A glutamate on one of the target's helices offers a negative charge beside a patch of valine and leucine, with a run of strand residues nearby. The target is an AbrB/MazE/SpoVT family DNA-binding domain-containing protein from Halobacteria, and the binder is a nanobody, numbered sequentially along its chain.

Target sequence: MSEDAGVVTISKNGSVTIPAEVREVLSVKDQEALLRLPHVEVAERSDGGSSDRVESAGIVKMSEEGVVVIPVEVRTLLGIKGEKTYIRLKNISVGKKLSGGDGSE

Starting nanobody: QVQLQESGGGLVQPGGSLRLSCAASGSILRYYNAGWYRQAPGKQREPVAISHTDGSTAYAEPVKGRFTISRDNAQNKVYLQMNSLKPEDTAVYYCWLRLILTGENSWGQGTQVTVSS

Backbone model:
Amino acid sequence: MSEDAGVVTISKNGSVTIPAEVREVLSVKDQEALLRLPHVEVAERSDGGSSDRVESAGIVKMSEEGVVVIPVEVRTLLGIKGEKTYIRLKNISVGKKLSGGDGSE
Amino acid sequence: QVQLQESGGGLVQPGGSLRLSCAASGSILRYYNAGWYRQAPGKQREPVAISHTDGSTAYAEPVKGRFTISRDNAQNKVYLQMNSLKPEDTAVYYCWLRLILTGENSWGQGTQVTVSS
């Protein structure tokens, strides 16, 4: 299962919060997880403007608070290293749940 | 301890091709993002191509369509096929691994690629 997160803010150090509604649909709310981020796109505007600068970030670790860091090498390839700006995330999927699970099995 | 050994660099004319290889010993490559960086004279080392653990890839804009990264996890090898080489591709090319869960980097010593007529 994959989900689009739409346009989100990326900090100068590459931090991005995955929207809570996306985390709920993916069943990773309040949970540390490995996420697959196959589509990281530079957004020209906060309202969803598109560009052709798209790269995969591969697998990234998300904190229980929903924060991922887009790797510095990917941000460098996208030309946004050191910038607070907007990106679009598409087709996010869960690679592995790491903590916070309530499985009693 | 991960050890990285590059090979395949050399002198080539514009329009030519080279294939770089990187043998990773002391690692289980499946757990690493892998890639190639390059450093031209007077410039900072920059990423060129990345092979992620999930099979996806990323490329620097100047090399898209000309360079192809691949990996062989069973043999612990990473490759960079470089076609349609241009003088601006002249640089020392470094093999690079990043362990996905810790973020720890490992670097090779580099192999020179020179594109000149």

Every structure and every effect on binding here is computed, not measured.

That glutamate is the target's E73, and the starting binder meets it with I50 in CDR2 and with W96 and R98 in CDR3. The rest of the CDR2 contacts lie mostly along the target's E55 to I59.

Is H52L+T53I+W96H+I100W a favourable set of changes? No, it is predicted to be very unfavourable. The binder's H52 lies against the target's S56, A57 and G58, T53 grazes I59, W96 rests on E73 and I100 on I59. The mutant has no reliable pose, so the loss cannot be traced to any one of these.

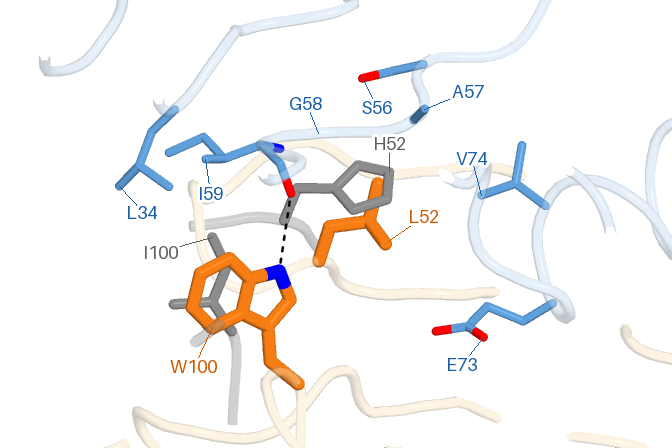
H52L and I100W near the target's S56 to I59, with old side chains gray, new ones orange and target residues blue. Here and below, any dashes link polar atoms that lie close in one sampled model; the text follows the consensus of the predictions, so the two can differ.

True or false: I50P+D54M+Y59F+I100Y would favour binding. False; predicted binding falls sharply. Methionine cannot keep the salt bridge from the binder's D54 to the target's R36, and proline replaces the side chain covering its E73 and L77. Either could matter, but no dependable complex emerges to confirm it.

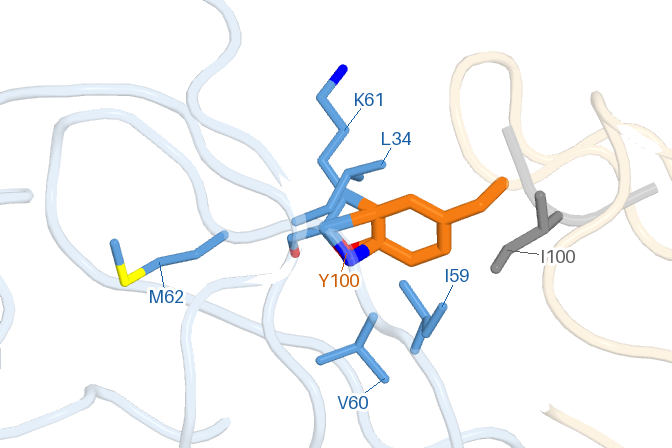
I100Y beside the target's L34, I59 and K61.

Does T53S+T57K+A58P+Y59N weaken or strengthen binding? It weakens it, by prediction. In CDR2, both threonines only brush the target, while A58 rests on its E55 and Y59 makes a backbone hydrogen bond to that residue. Proline may distort this stretch, though the mutant's placement is too uncertain to tell.

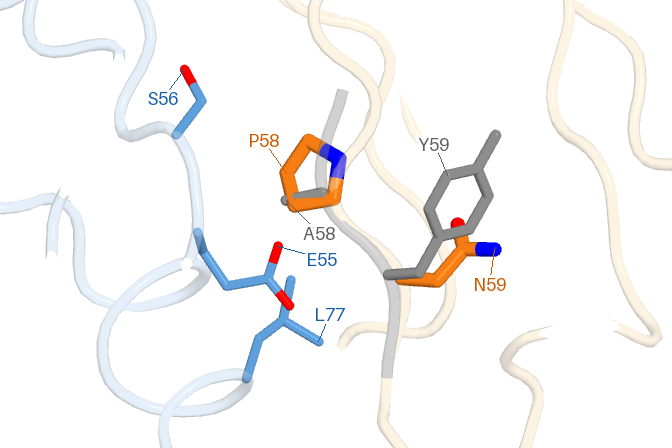
A58P and Y59N near the target's E55, S56 and L77.

Does S56I+W96L+R98L+I100S hurt binding? Yes, badly, in the model, which finds no convincing pose. Leucine cannot replace the binder's R98 in its salt bridge to the target's E73, and isoleucine lacks a hydroxyl for the hydrogen bond between the two chains' S56 residues. Losing these polar partners is a plausible cause.

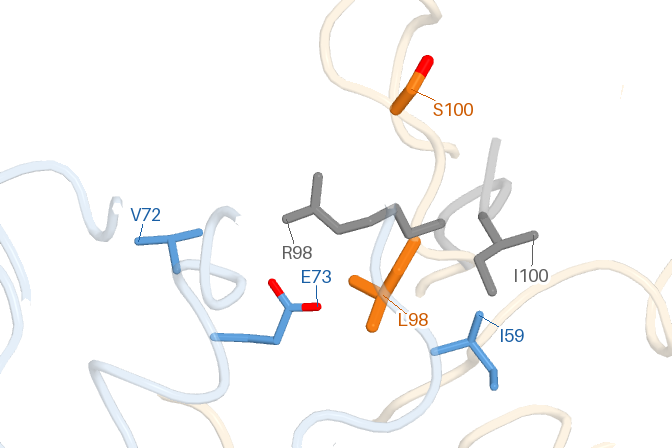
I100S and R98L, laid onto the earlier design's pose, near the target's I59 and E73.

Would S56H+I100P make the binder better? Probably not; its predicted binding is far worse. A bulky ring replaces the small serine facing the target's S56, and proline constrains CDR3 where it meets the target's I59. With no trustworthy pose, either change could be responsible.

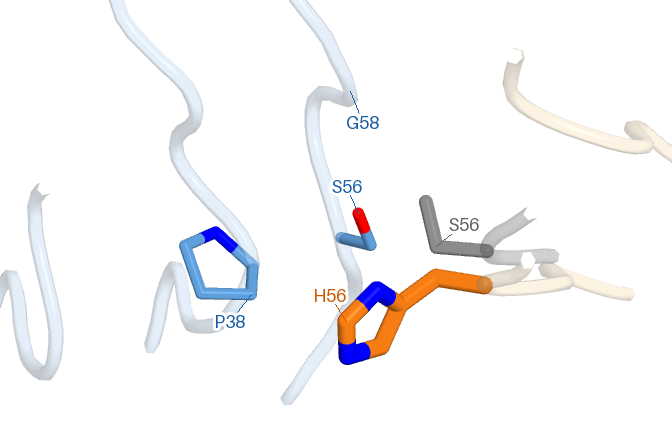
S56H beside the target's P38, S56 and G58.

Is D54S+A58H+W96K+I100V favourable? No, it is computed to be strongly unfavourable, and its binding position is unresolved. The binder gives up the charge paired with the target's R36 and the aromatic ring on E73, while adding bulk beside E55. These may outweigh the modest trim at position 100.

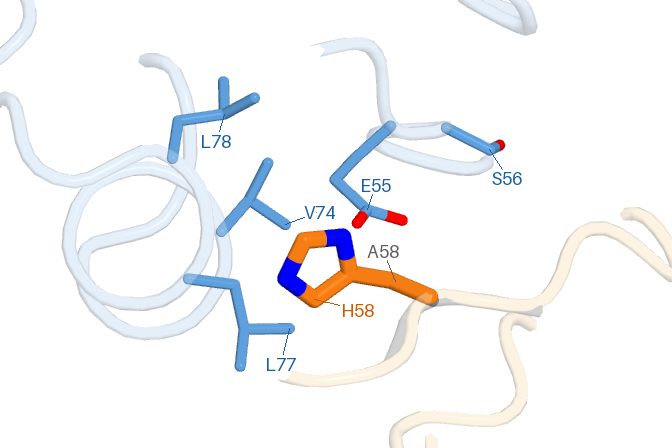
A58H, laid onto the earlier design's pose, near the target's E55, S56 and L77.

True or false: Y59F alone would favour binding. False; predicted binding is about the same. The binder's hydrogen bond to the target's E55 survives because it uses the backbone, so the tyrosine hydroxyl appears dispensable. The change is not kept.

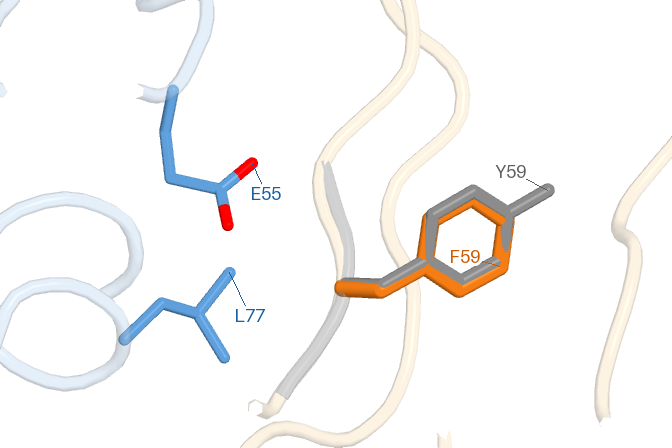
Y59F beside the target's E55 and L77.

Does I50A+D54E+Y59K+R98K weaken or strengthen binding? It greatly weakens modelled binding, leaving no credible pose. The charges facing the target's R36 and E73 are preserved but their reach and shape differ, and alanine offers less surface to its L77. Keeping those charges is evidently not enough in this combination.

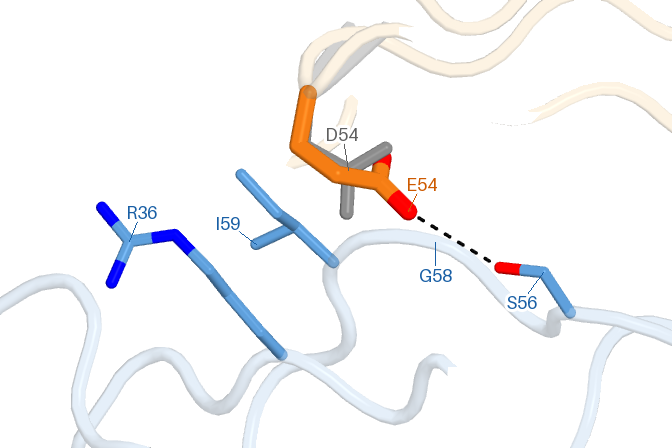
D54E near the target's R36, G58 and I59.

Does I50L+A58G hurt binding? No, it is predicted to help. The binder's L50 keeps isoleucine's contacts with the target's E73 and L77 and also reaches V74, while G58 only skims E55 and L77. Leucine's branching may suit this greasy helical patch, although the two changes share the credit. This mutant replaces the starting nanobody as the best design so far.

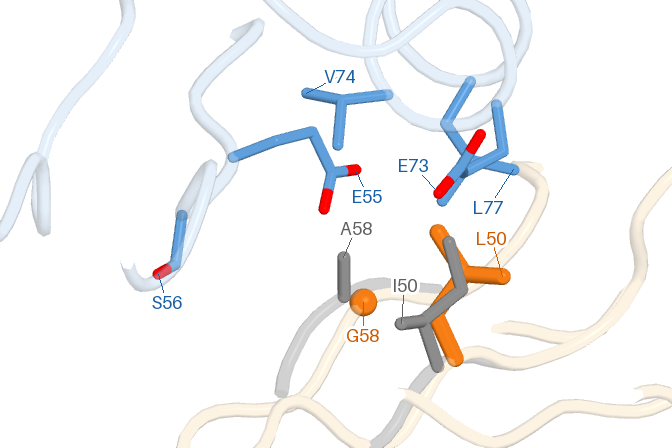
I50L and A58G near the target's E55, E73, V74 and L77.

Would N33S+G58P+Y59F+I100V make the binder better? Probably, yes; predicted binding improves. The binder's V100 settles against the target's I59, which I100 now only grazes, and P58 meets the target's S56. R98 gains packing on P71 and E73. Position 33, in CDR1, has no lasting contact either way, and F59 touches as lightly as Y59. A better-seated CDR3 may explain the gain, but no change is isolated. All four carry forward.

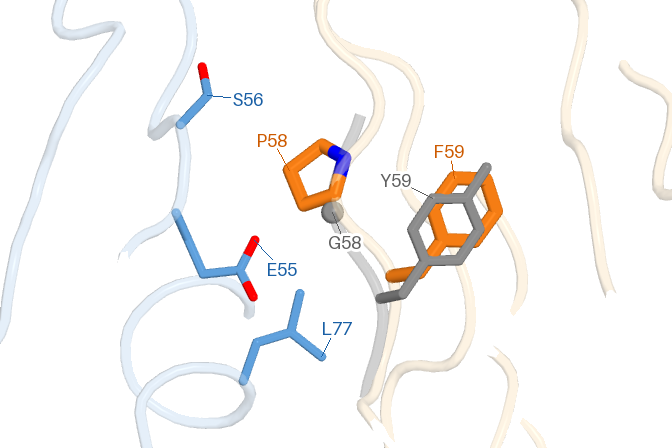
G58P and Y59F beside the target's E55, S56 and L77.

Is P58G a favourable change? Yes, the prediction improves, making this the best design so far. The binder trades proline's packing on the target's S56 for glycine's faint touch on E55 and L77. More contact is therefore not always better: glycine may let CDR2 sit more comfortably, and the previous gain probably came despite the proline.

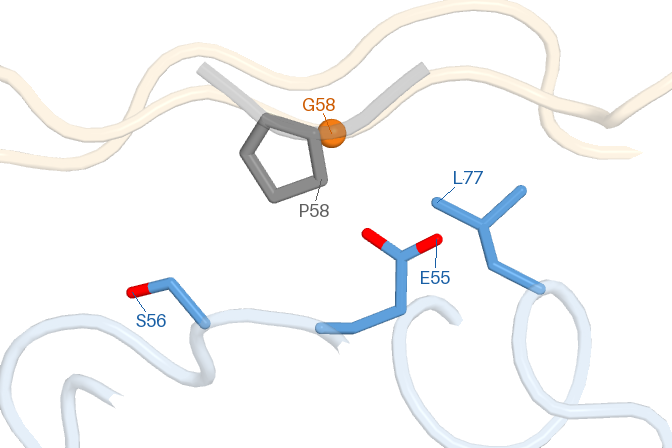
P58G near the target's E55, S56 and L77.

True or false: Y32N would favour binding. False; it is expected to disfavour binding severely. Neither residue at this CDR1 position holds a contact with the target, yet the binder's D54 loses its packing on I59, and R98 its packing on E73. The tyrosine ring probably supports the binding loops from within the nanobody.

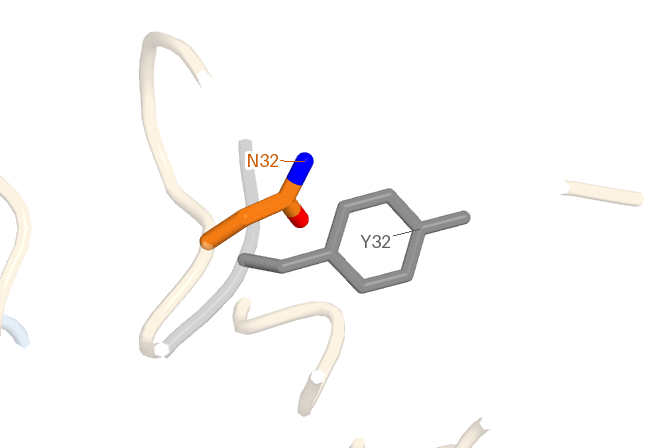
Y32N, with no target residue close enough to be drawn.

Does L50I+H52F+G58A+R98G weaken or strengthen binding? It weakens computed binding by a wide margin. The binder's G98 loses arginine's salt bridge to the target's E73 and its packing on P71. F52 reaches V74 but cannot make histidine's hydrogen bond to the backbone of the target's S56. I50 keeps the same partners, A58 rests on E55, and F59 forms a backbone hydrogen bond there. The polar losses seem to outweigh those gains.

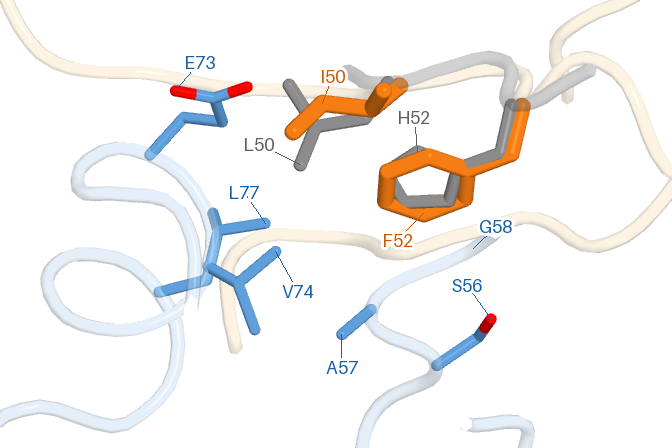
H52F and L50I near the target's S56 to G58, E73, V74 and L77.

Does L50M+D54P+G58A+R98P hurt binding? Yes, the predicted damage is large, and the mutant cannot be placed with confidence. The prolines remove the binder's salt bridges to the target's R36 and E73 and may bend both loops, obscuring any effect of the other changes.

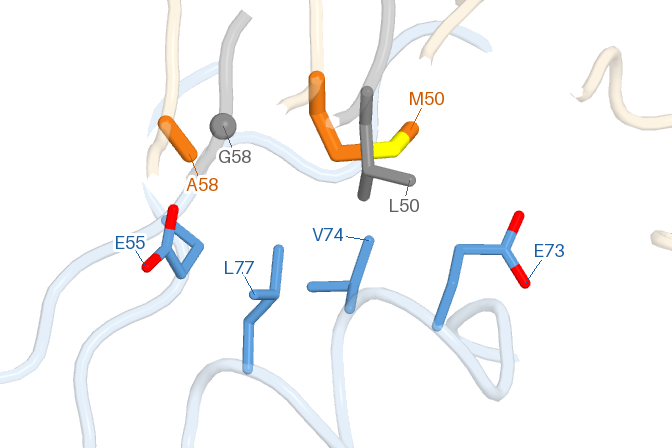
L50M and G58A near the target's E55, E73, V74 and L77.

Would T53P+L99N make the binder better? Probably not; the prediction is essentially unchanged. The binder's P53 leans on the target's I59, which threonine barely reaches, while position 99 in CDR3 stays out of steady contact. The extra packing brings no apparent net benefit, and neither change is kept.

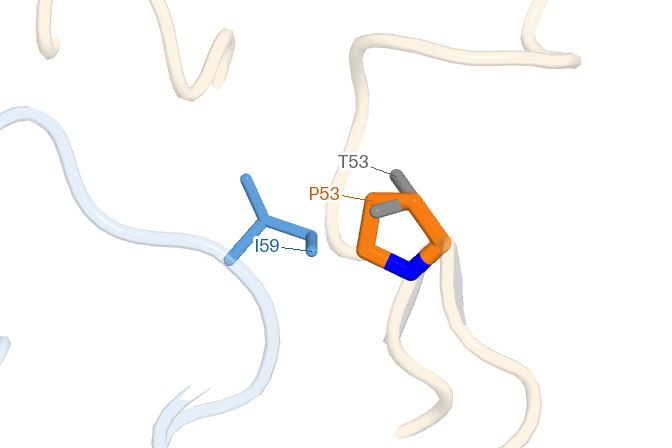
T53P beside the target's I59.

Is H52F+T53W+S56N+W96P favourable? No, the model finds it far less favourable and settles on no firm pose. The changes alter both binder side chains that hydrogen-bond to the target's S56, add a large ring near I59 and remove the one on E73. Their separate costs are unknown.

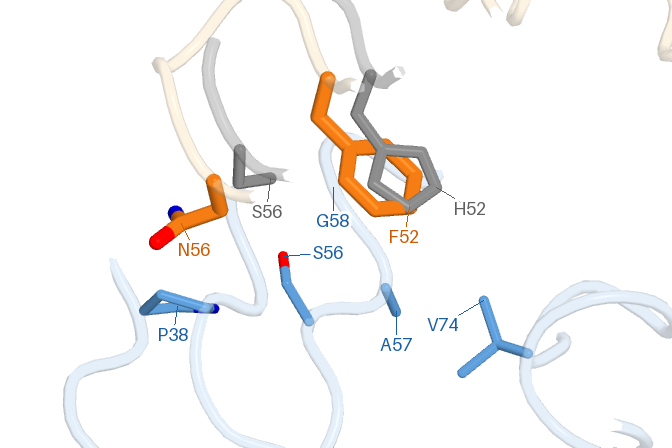
H52F and S56N near the target's P38, S56, G58 and V74.

True or false: Y31D would favour binding. False; binding is predicted to stay about level, and the change is not kept. Neither side chain engages the target steadily. Unlike its CDR1 neighbour Y32, the binder's Y31 seems to have little supporting role.

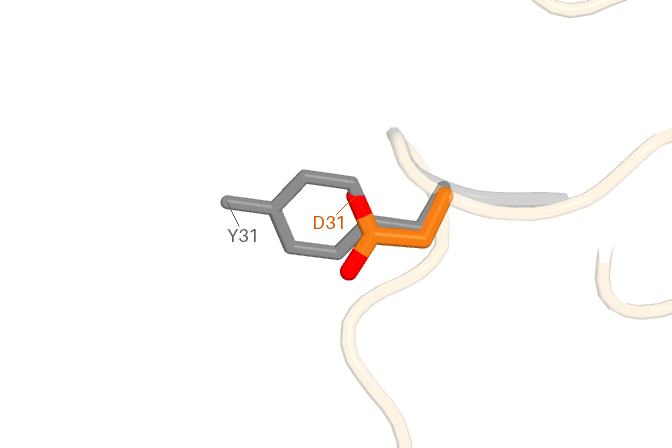
Y31D, with no target residue near enough to be shown.

The best design overall carries N33S+I50L+A58G+Y59F+I100V. It has a confidently modelled interface and far better predicted binding than the starting nanobody.

Final nanobody: QVQLQESGGGLVQPGGSLRLSCAASGSILRYYSAGWYRQAPGKQREPVALSHTDGSTGFAEPVKGRFTISRDNAQNKVYLQMNSLKPEDTAVYYCWLRLVLTGENSWGQGTQVTVSS

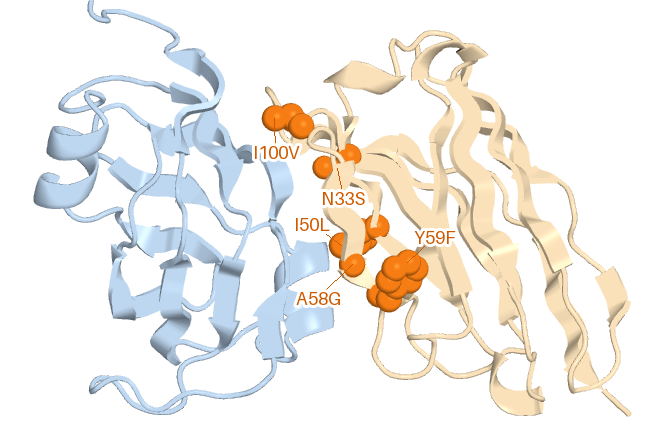
The final complex, with the target pale blue, the binder pale orange and side chains that differ from the start as orange spheres.

The predictions favour a binder that answers the target's charges: R98 for E73, D54 for R36 and framework K64 for E55. On the target's helix, they favour nonpolar cover from P47, L50 and W96 around E73, T76 and L77. Along its strands, the binder's H52 and S56 supply hydrogen bonds to the target's S56, while aliphatic V100 and L101 meet I59 and L34, with L101 also bonding through its backbone to K61. Most of these preferences rest on contacts and grouped changes, so their individual weights are uncertain.

Single changes give firmer guidance: the predictions favour glycine over proline at binder position 58 and tyrosine over asparagine at 32, while tolerating phenylalanine at 59 and aspartate at 31. They argue against combinations that disturb D54, W96 or R98, and against assuming that a residue away from the target is free to change.